# A helical minibinder against an Opitutaceae gamma-glutamylcyclotransferase

The starting design is a 72-residue minibinder that lays two helices across a surface formed mostly of strands in its target, a gamma-glutamylcyclotransferase from Opitutaceae.

Target sequence: MPEPTGHMLHFAYGEDLPHAEFERVCPGAQWFGPAGLEGYQLVFNAAGRANVKAVEGATVWGALWMVPASSLPMLDAAMAEGYERCTRRIVSPAGPRIEAMLYLSTASTEAAPAAGLLDVLLGAAKENRLPAAYVNELKALGMTVKSRKDSR

Starting design: MEERREELKAKAWAELEEFLASFPDLREELRGQLESDDELTEEERAEYQKVLDEFMDNFFERLARRKKAIRR

Predicted starting complex, target first:
Amino acid sequence: MPEPTGHMLHFAYGEDLPHAEFERVCPGAQWFGPAGLEGYQLVFNAAGRANVKAVEGATVWGALWMVPASSLPMLDAAMAEGYERCTRRIVSPAGPRIEAMLYLSTASTEAAPAAGLLDVLLGAAKENRLPAAYVNELKALGMTVKSRKDSR
Amino acid sequence: MEERREELKAKAWAELEEFLASFPDLREELRGQLESDDELTEEERAEYQKVLDEFMDNFFERLARRKKAIRR
């Protein structure tokens, strides 16, 4: 029952998708490449914070990081209320599916994304080498959010 | 300010050194995940092992170059 030592793989998909932001939260982390969480869709909780929900045929793209195991308490503490660390298989930058840790919430209330969040994700897409199709999905979601605000 | 910069470089160097030292354990873990993946055929498993090894080699080289640049 020895604790894993050294480093672990972490999948980031939300507010910490920009490299500078994740490096601030987790000093010592090293960006591994883009990764995909198959079978999940990007959603937003009641506060507009990024989350993922199981949806057949959907994929959430994000950043895969090697993080020091010693950083886990800091990452856990940085998570919003109701988010839990879990392990999922993700499509790695090399192609094969591998295990990585991520944070998600099973609490079901969904809302519009917080102001500026989609711009943050879009701004980080190039440095994370996210697929163009996913970037287009984020742009389309941004148009839908703006249309709903305008109809008020 | 100069002493603060040297301290930050030493921390970055040490973090990369520790990271690189743990690299064989990570590589072995990922190889094990592929070996035990019953959804892959033997041919797919062999191909993915090769692709993953090449990716890990390139990643290692990138980090080694970053560490060398800090300590020049």

On the binder's first helix, F19, L26, L30 and L34 form a hydrophobic stripe along target H7, L9, M66, I98 and P96. On the second, F55, M56 and F59 gather around target F32. Polar links complete the interface: binder S22, Q33, R62 and R66 hydrogen bond to target H7, the E99 backbone, the W31 backbone and Q30, respectively, and binder D37 forms a salt bridge with target R89.

All structures and effects described here are model predictions, and none has been checked by experiment. Each step edits the binder and is compared with the running best, initially the starting design.

## Around target Q30 and F32

Step 1 changes R to L at position 66, and predicted affinity is far lower. The arginine, late in the second helix, hydrogen bonds to target Q30, whereas the leucine variant cannot be placed reliably on the target. This site may need a polar side chain.

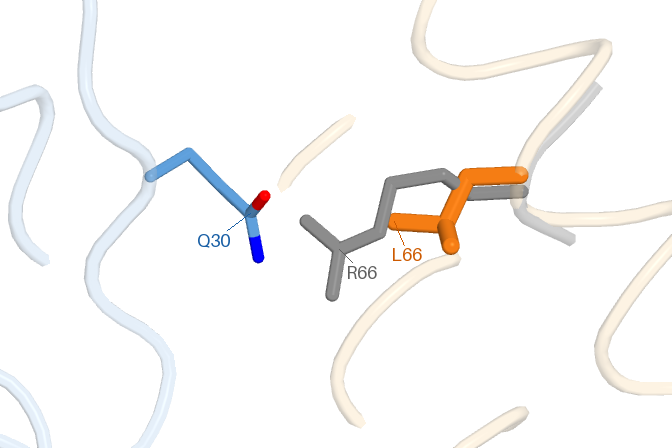
R to L at position 66 beside target Q30, overlaid on the earlier pose, with the old side chain gray, the new one orange and target residues blue. The close-ups each come from a single predicted structure, whose polar contacts are dashed; some don't hold up in repeat predictions, and the text doesn't count them.

Step 2, F to E at position 19, ranks worse. The phenylalanine rests against target H7, Q30 and M66, while glutamate only grazes G28, Q30 and M66. A charge is probably a poor substitute for nonpolar contact beside the methionine.

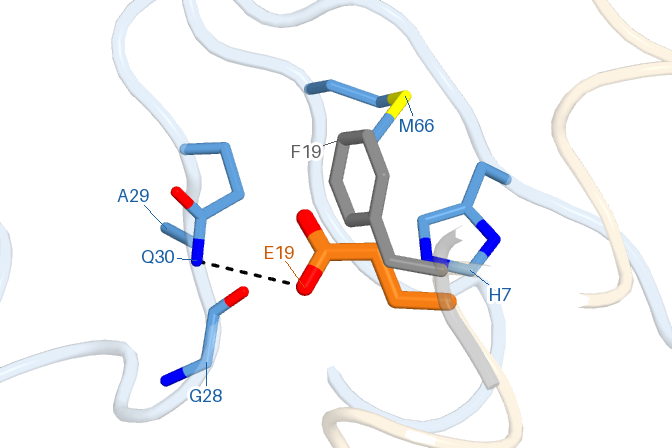
F to E at position 19, with target H7, G28, Q30 and M66.

In step 3, F to Y at position 55 is predicted to strengthen binding greatly. The ring keeps its contacts with target F32, P93 and A94, and the new hydroxyl allows a hydrogen bond to the F32 backbone. Adding a polar anchor without sacrificing packing plausibly explains the gain. This variant becomes the running best.

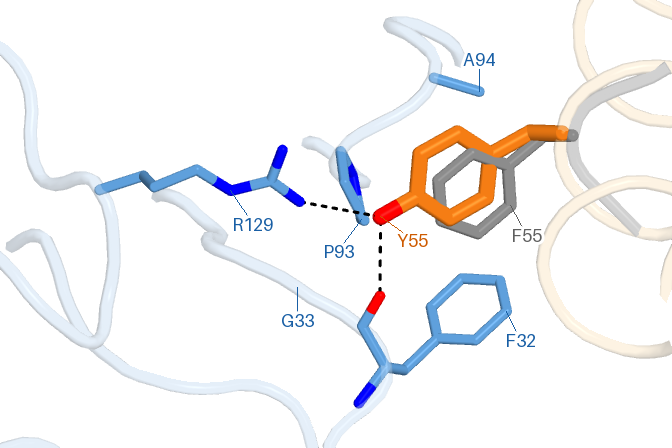
F to Y at position 55, with target F32, G33, P93 and A94.

## Along both helices and the connecting loop

Step 4 combines E to T at position 18, Q to R at 33, L to E at 34 and E to I at 39, and ranks far worse. No dependable complex emerges. Positions 18 and 39 had little or no target contact, but Q33 bonded to the backbone of target E99 and L34 lay against target P96. Those two edits are the likelier culprits, though neither is isolated.

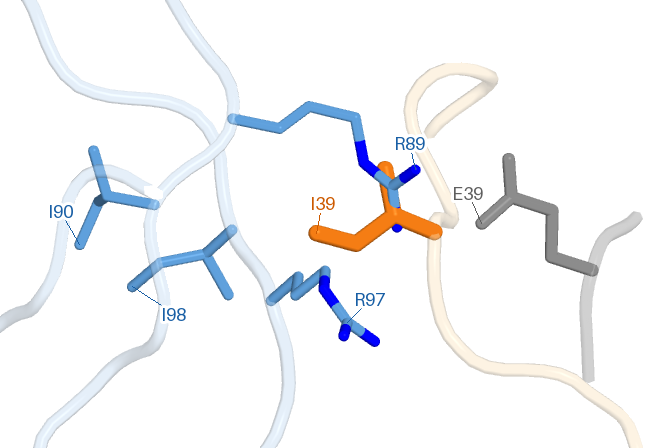
E to I at position 39, overlaid on the earlier pose, with target R89, R97 and I98.

Step 5 makes L to I at position 16, E to Q at 18, Y to V at 55 and L to F at 63, a set expected to reduce affinity sharply. The binder's placement becomes uncertain. Valine lacks the ring and hydroxyl that engaged target F32, which may matter most, but L63 also lay against target Q30. Positions 16 and 18 were only marginally in contact.

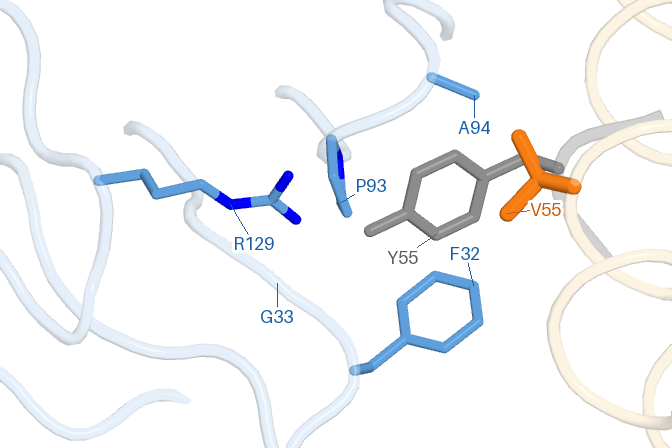
Y to V at position 55, overlaid on the earlier pose, with target F32, P93 and A94.

With L to I at position 30 and R to F at 62, step 6 has much lower predicted affinity. The model finds no settled binding mode. Binder L30 met target I98, and R62 bonded to the backbone of target W31. Phenylalanine cannot make that side-chain bond, and isoleucine branches closer to the helix, so either could contribute.

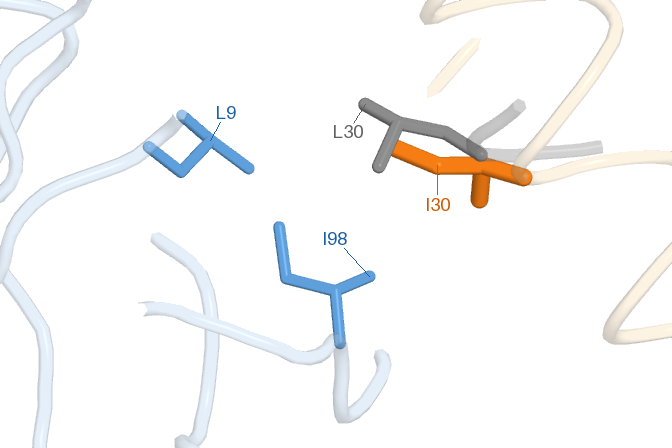
L to I at position 30, overlaid on the earlier pose, with target L9 and I98.

Step 7 introduces E to H at position 18, F to N at 19, L to W at 52 and R to V at 62, and ranks much worse. H18 stays peripheral, N19 hydrogen bonds to target Q30, and W52 spreads over target F32, S92, P93, A94 and I98. However, V62 loses the bond to target W31. The binder also shifts, parting its F59 from target M66 and its R66 from target Q30. The new contacts apparently do not repay these losses.

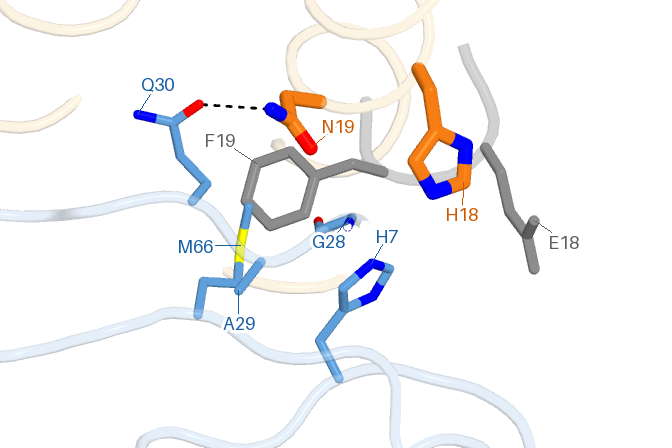
F to N at position 19 and E to H at 18, with target H7, Q30 and M66.

Step 8 pairs L to W at position 52 with R to L at 66 and is predicted to weaken binding severely. L52 only brushed target A94 and P96, while R66 bonded to target Q30, and the variant has no trustworthy pose. Since L66 alone had a similar effect in step 1, little can be concluded about the tryptophan.

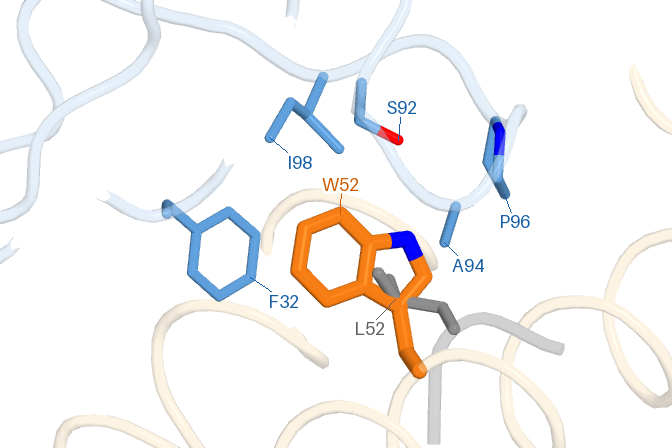
L to W at position 52, with target F32, A94, P96 and I98.

For step 9, E to Q at position 39, predicted affinity is lower. Neither side chain holds a steady target contact from this binder loop, so contacts do not explain the result. Longer-range attraction between glutamate and nearby target arginines is one possibility.

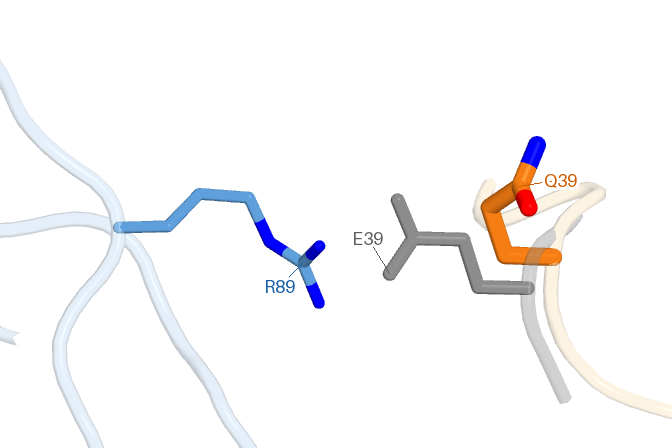
E to Q at position 39, with target R89.

Step 10 changes L to Q at position 16 and Y to F at 55, and ranks far worse. Position 16 still just skims target Q30. F55 remains against target F32, P93 and A94 and adds G33, but the backbone hydrogen bond is gone. The binder shifts, gaining a salt bridge from E39 to target R97 while losing its hold on target I98 and the E99 backbone. This mirrors step 3 and supports a role for the hydroxyl, although Q16 may contribute.

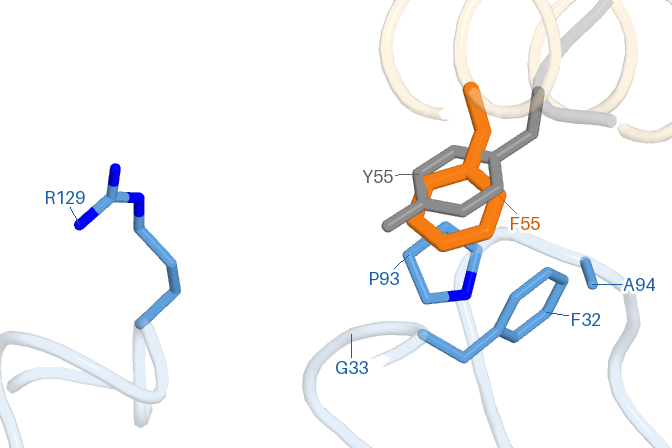
Y to F at position 55, with target F32, G33, P93 and A94.

In step 11, L to A at position 16, L to I at 52, R to V at 62 and R to Y at 66 are expected to reduce affinity greatly. No reliable arrangement is found. The two leucines made only slight contact, so removing both arginines, which bonded to target W31 and Q30, is the more plausible cause.

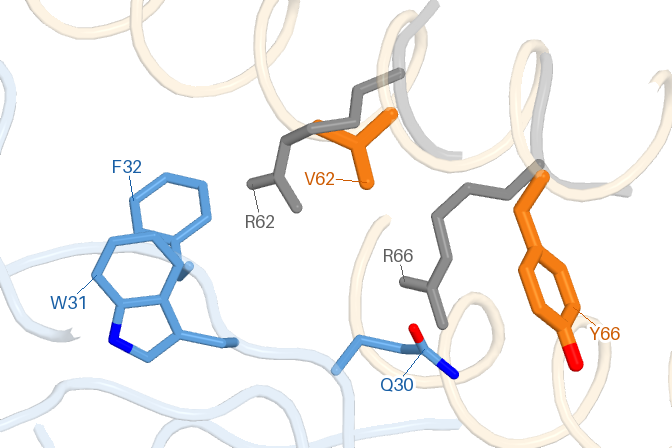
R to Y at position 66 and R to V at 62, overlaid on the earlier pose, with target Q30, W31 and F32.

## Facing target M66 and P96

Step 12 brings together F to A at position 19 and L to M at 52, and predicted affinity is far higher. A19 keeps contact with target Q30 but gives up H7 and M66. M52 settles against target A94 and P96, which leucine hardly reached. Elsewhere, binder L26 gains target L9 and binder F59 loses target W31. Flexible methionine may fill its site better, and alanine may let the first helix seat more comfortably, but their shares cannot be separated. Both edits enter the running best.

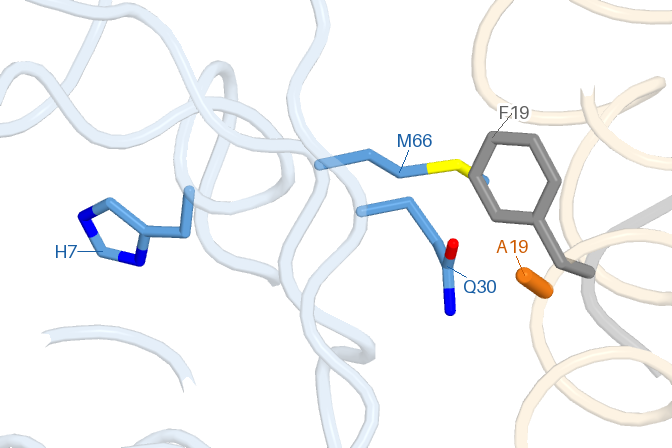
F to A at position 19, with target H7, Q30 and M66.

Step 13, A to L at position 19, is predicted to weaken binding greatly. Alanine sat against target Q30, and with leucine the complex becomes uncertain. The site may leave little room for a branched side chain. Size alone is an incomplete explanation, since earlier designs accommodated the flat ring of phenylalanine.

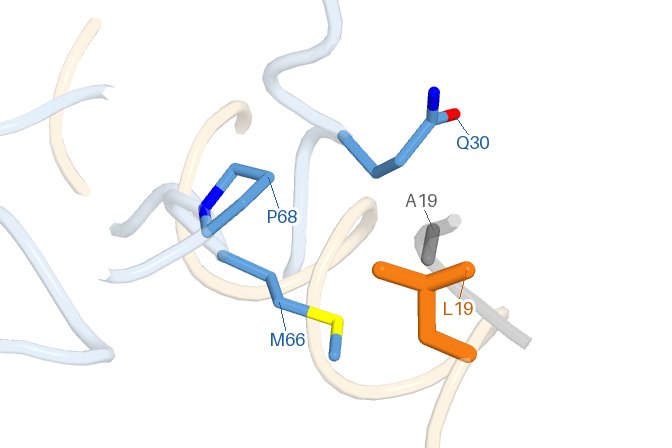
A to L at position 19, overlaid on the earlier pose, with target Q30, M66 and P68.

## The surface from target P27 to G33

Step 14 makes E to Q at position 15 and R to Q at 66, leaving predicted affinity essentially unchanged. Q15 meets target G28 as glutamate did, while Q66 gives up the hydrogen bond to target Q30 and only grazes it. Unless the edits offset each other, polarity at position 66 seems to matter more than that particular bond. Neither edit is kept.

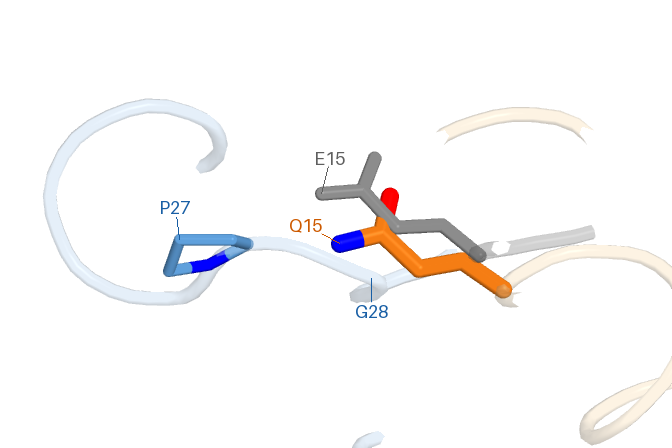
E to Q at position 15, with target P27 and G28.

Step 15, with Y to L at position 55 and F to V at 59, ranks far worse. L55 still meets target F32 and P93 but loses A94 and the backbone hydrogen bond. V59 keeps target F32 and exchanges M66 for Q30. The first helix makes new peripheral contacts, while binder M52 leaves target P96. Smaller aliphatic side chains probably cover this patch less well than the two rings.

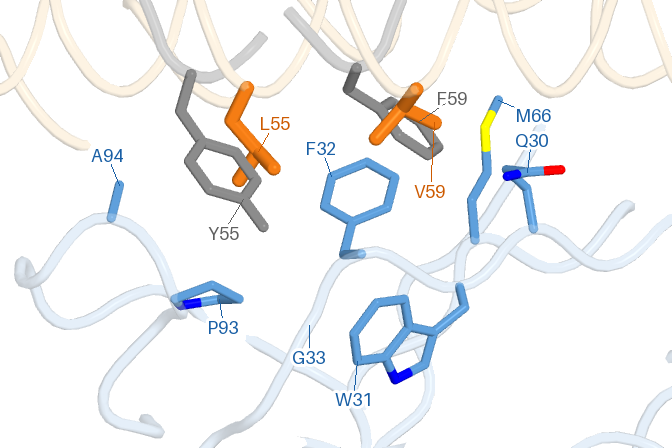
Y to L at position 55 and F to V at 59, with target Q30, F32, M66, P93 and A94.

In step 16, E to A at position 18 and Y to L at 55 give much lower predicted affinity. The variant has no well-defined placement. E18 scarcely reached target P68, so suspicion falls on the loss of the tyrosine's packing and its bond to target F32, as in the other variants that replace it.

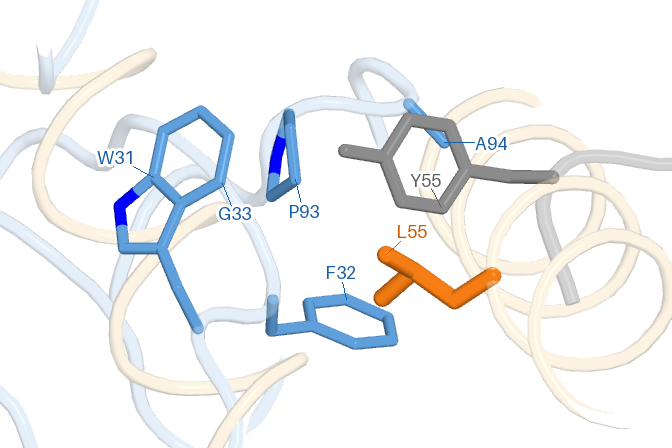
Y to L at position 55, overlaid on the earlier pose, with target F32, P93 and A94.

Step 17 combines E to Y at position 15, Y to H at 48, R to K at 66 and R to Q at 72, and is expected to enhance affinity. Y15 extends the contact with target G28 to P27. H48 stays against target P96, K66 preserves the hydrogen bond to target Q30, and Q72, like the arginine, has no steady partner. Binder L16, S22 and M52 gain contact with target Q30, G6 and I98, respectively. Broader coverage with the polar links intact may explain the gain, though no single edit can be credited. All four are carried forward.

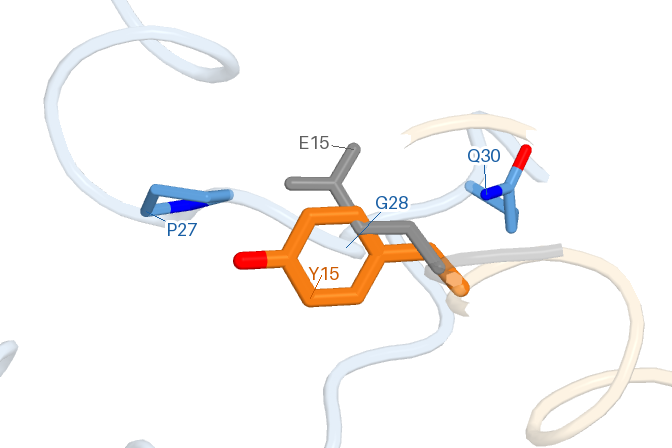
E to Y at position 15, with target P27, G28 and Q30.

## The interface as a whole

The design from step 17 is the best overall. It ranks far better than the start, with a confidently modelled interface, and differs from it by Y15, A19, H48, M52, Y55, K66 and Q72.

Final design: MEERREELKAKAWAYLEEALASFPDLREELRGQLESDDELTEEERAEHQKVMDEYMDNFFERLARKKKAIRQ

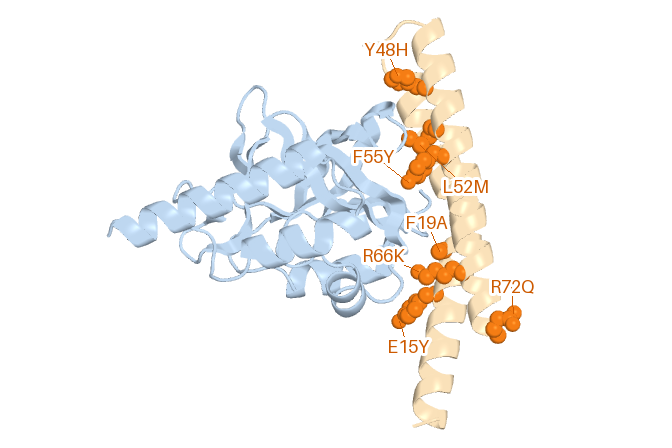
The final complex, with the target pale blue, the binder pale orange and side chains that differ from the start as orange spheres.

The predictions favor a binder that combines hydrophobic coverage of the strands with hydrogen bonds to their available backbone. The clearest preference is for tyrosine at binder position 55, which both lies against target F32, P93 and A94 and bonds to the F32 backbone. Binder F59 extends this cluster to target M66, while L26, L30 and L34 cover target L9, I98 and P96. A small residue at 19 together with methionine at 52 is favored, and tyrosine at 15 may help cover target P27 and G28.

Around this core, the predictions favor R62 at the backbone of target W31 and a flexible polar residue at 66, beside target Q30. Binder S22, Q33 and D37 supply further polar links in the final model, and glutamate is preferred to glutamine at 39.

Single edits argue against glutamate or leucine at 19 and leucine at 66. Aliphatic residues at 55 or 59 and nonpolar residues at 62 also look best avoided, although that evidence comes from combined edits.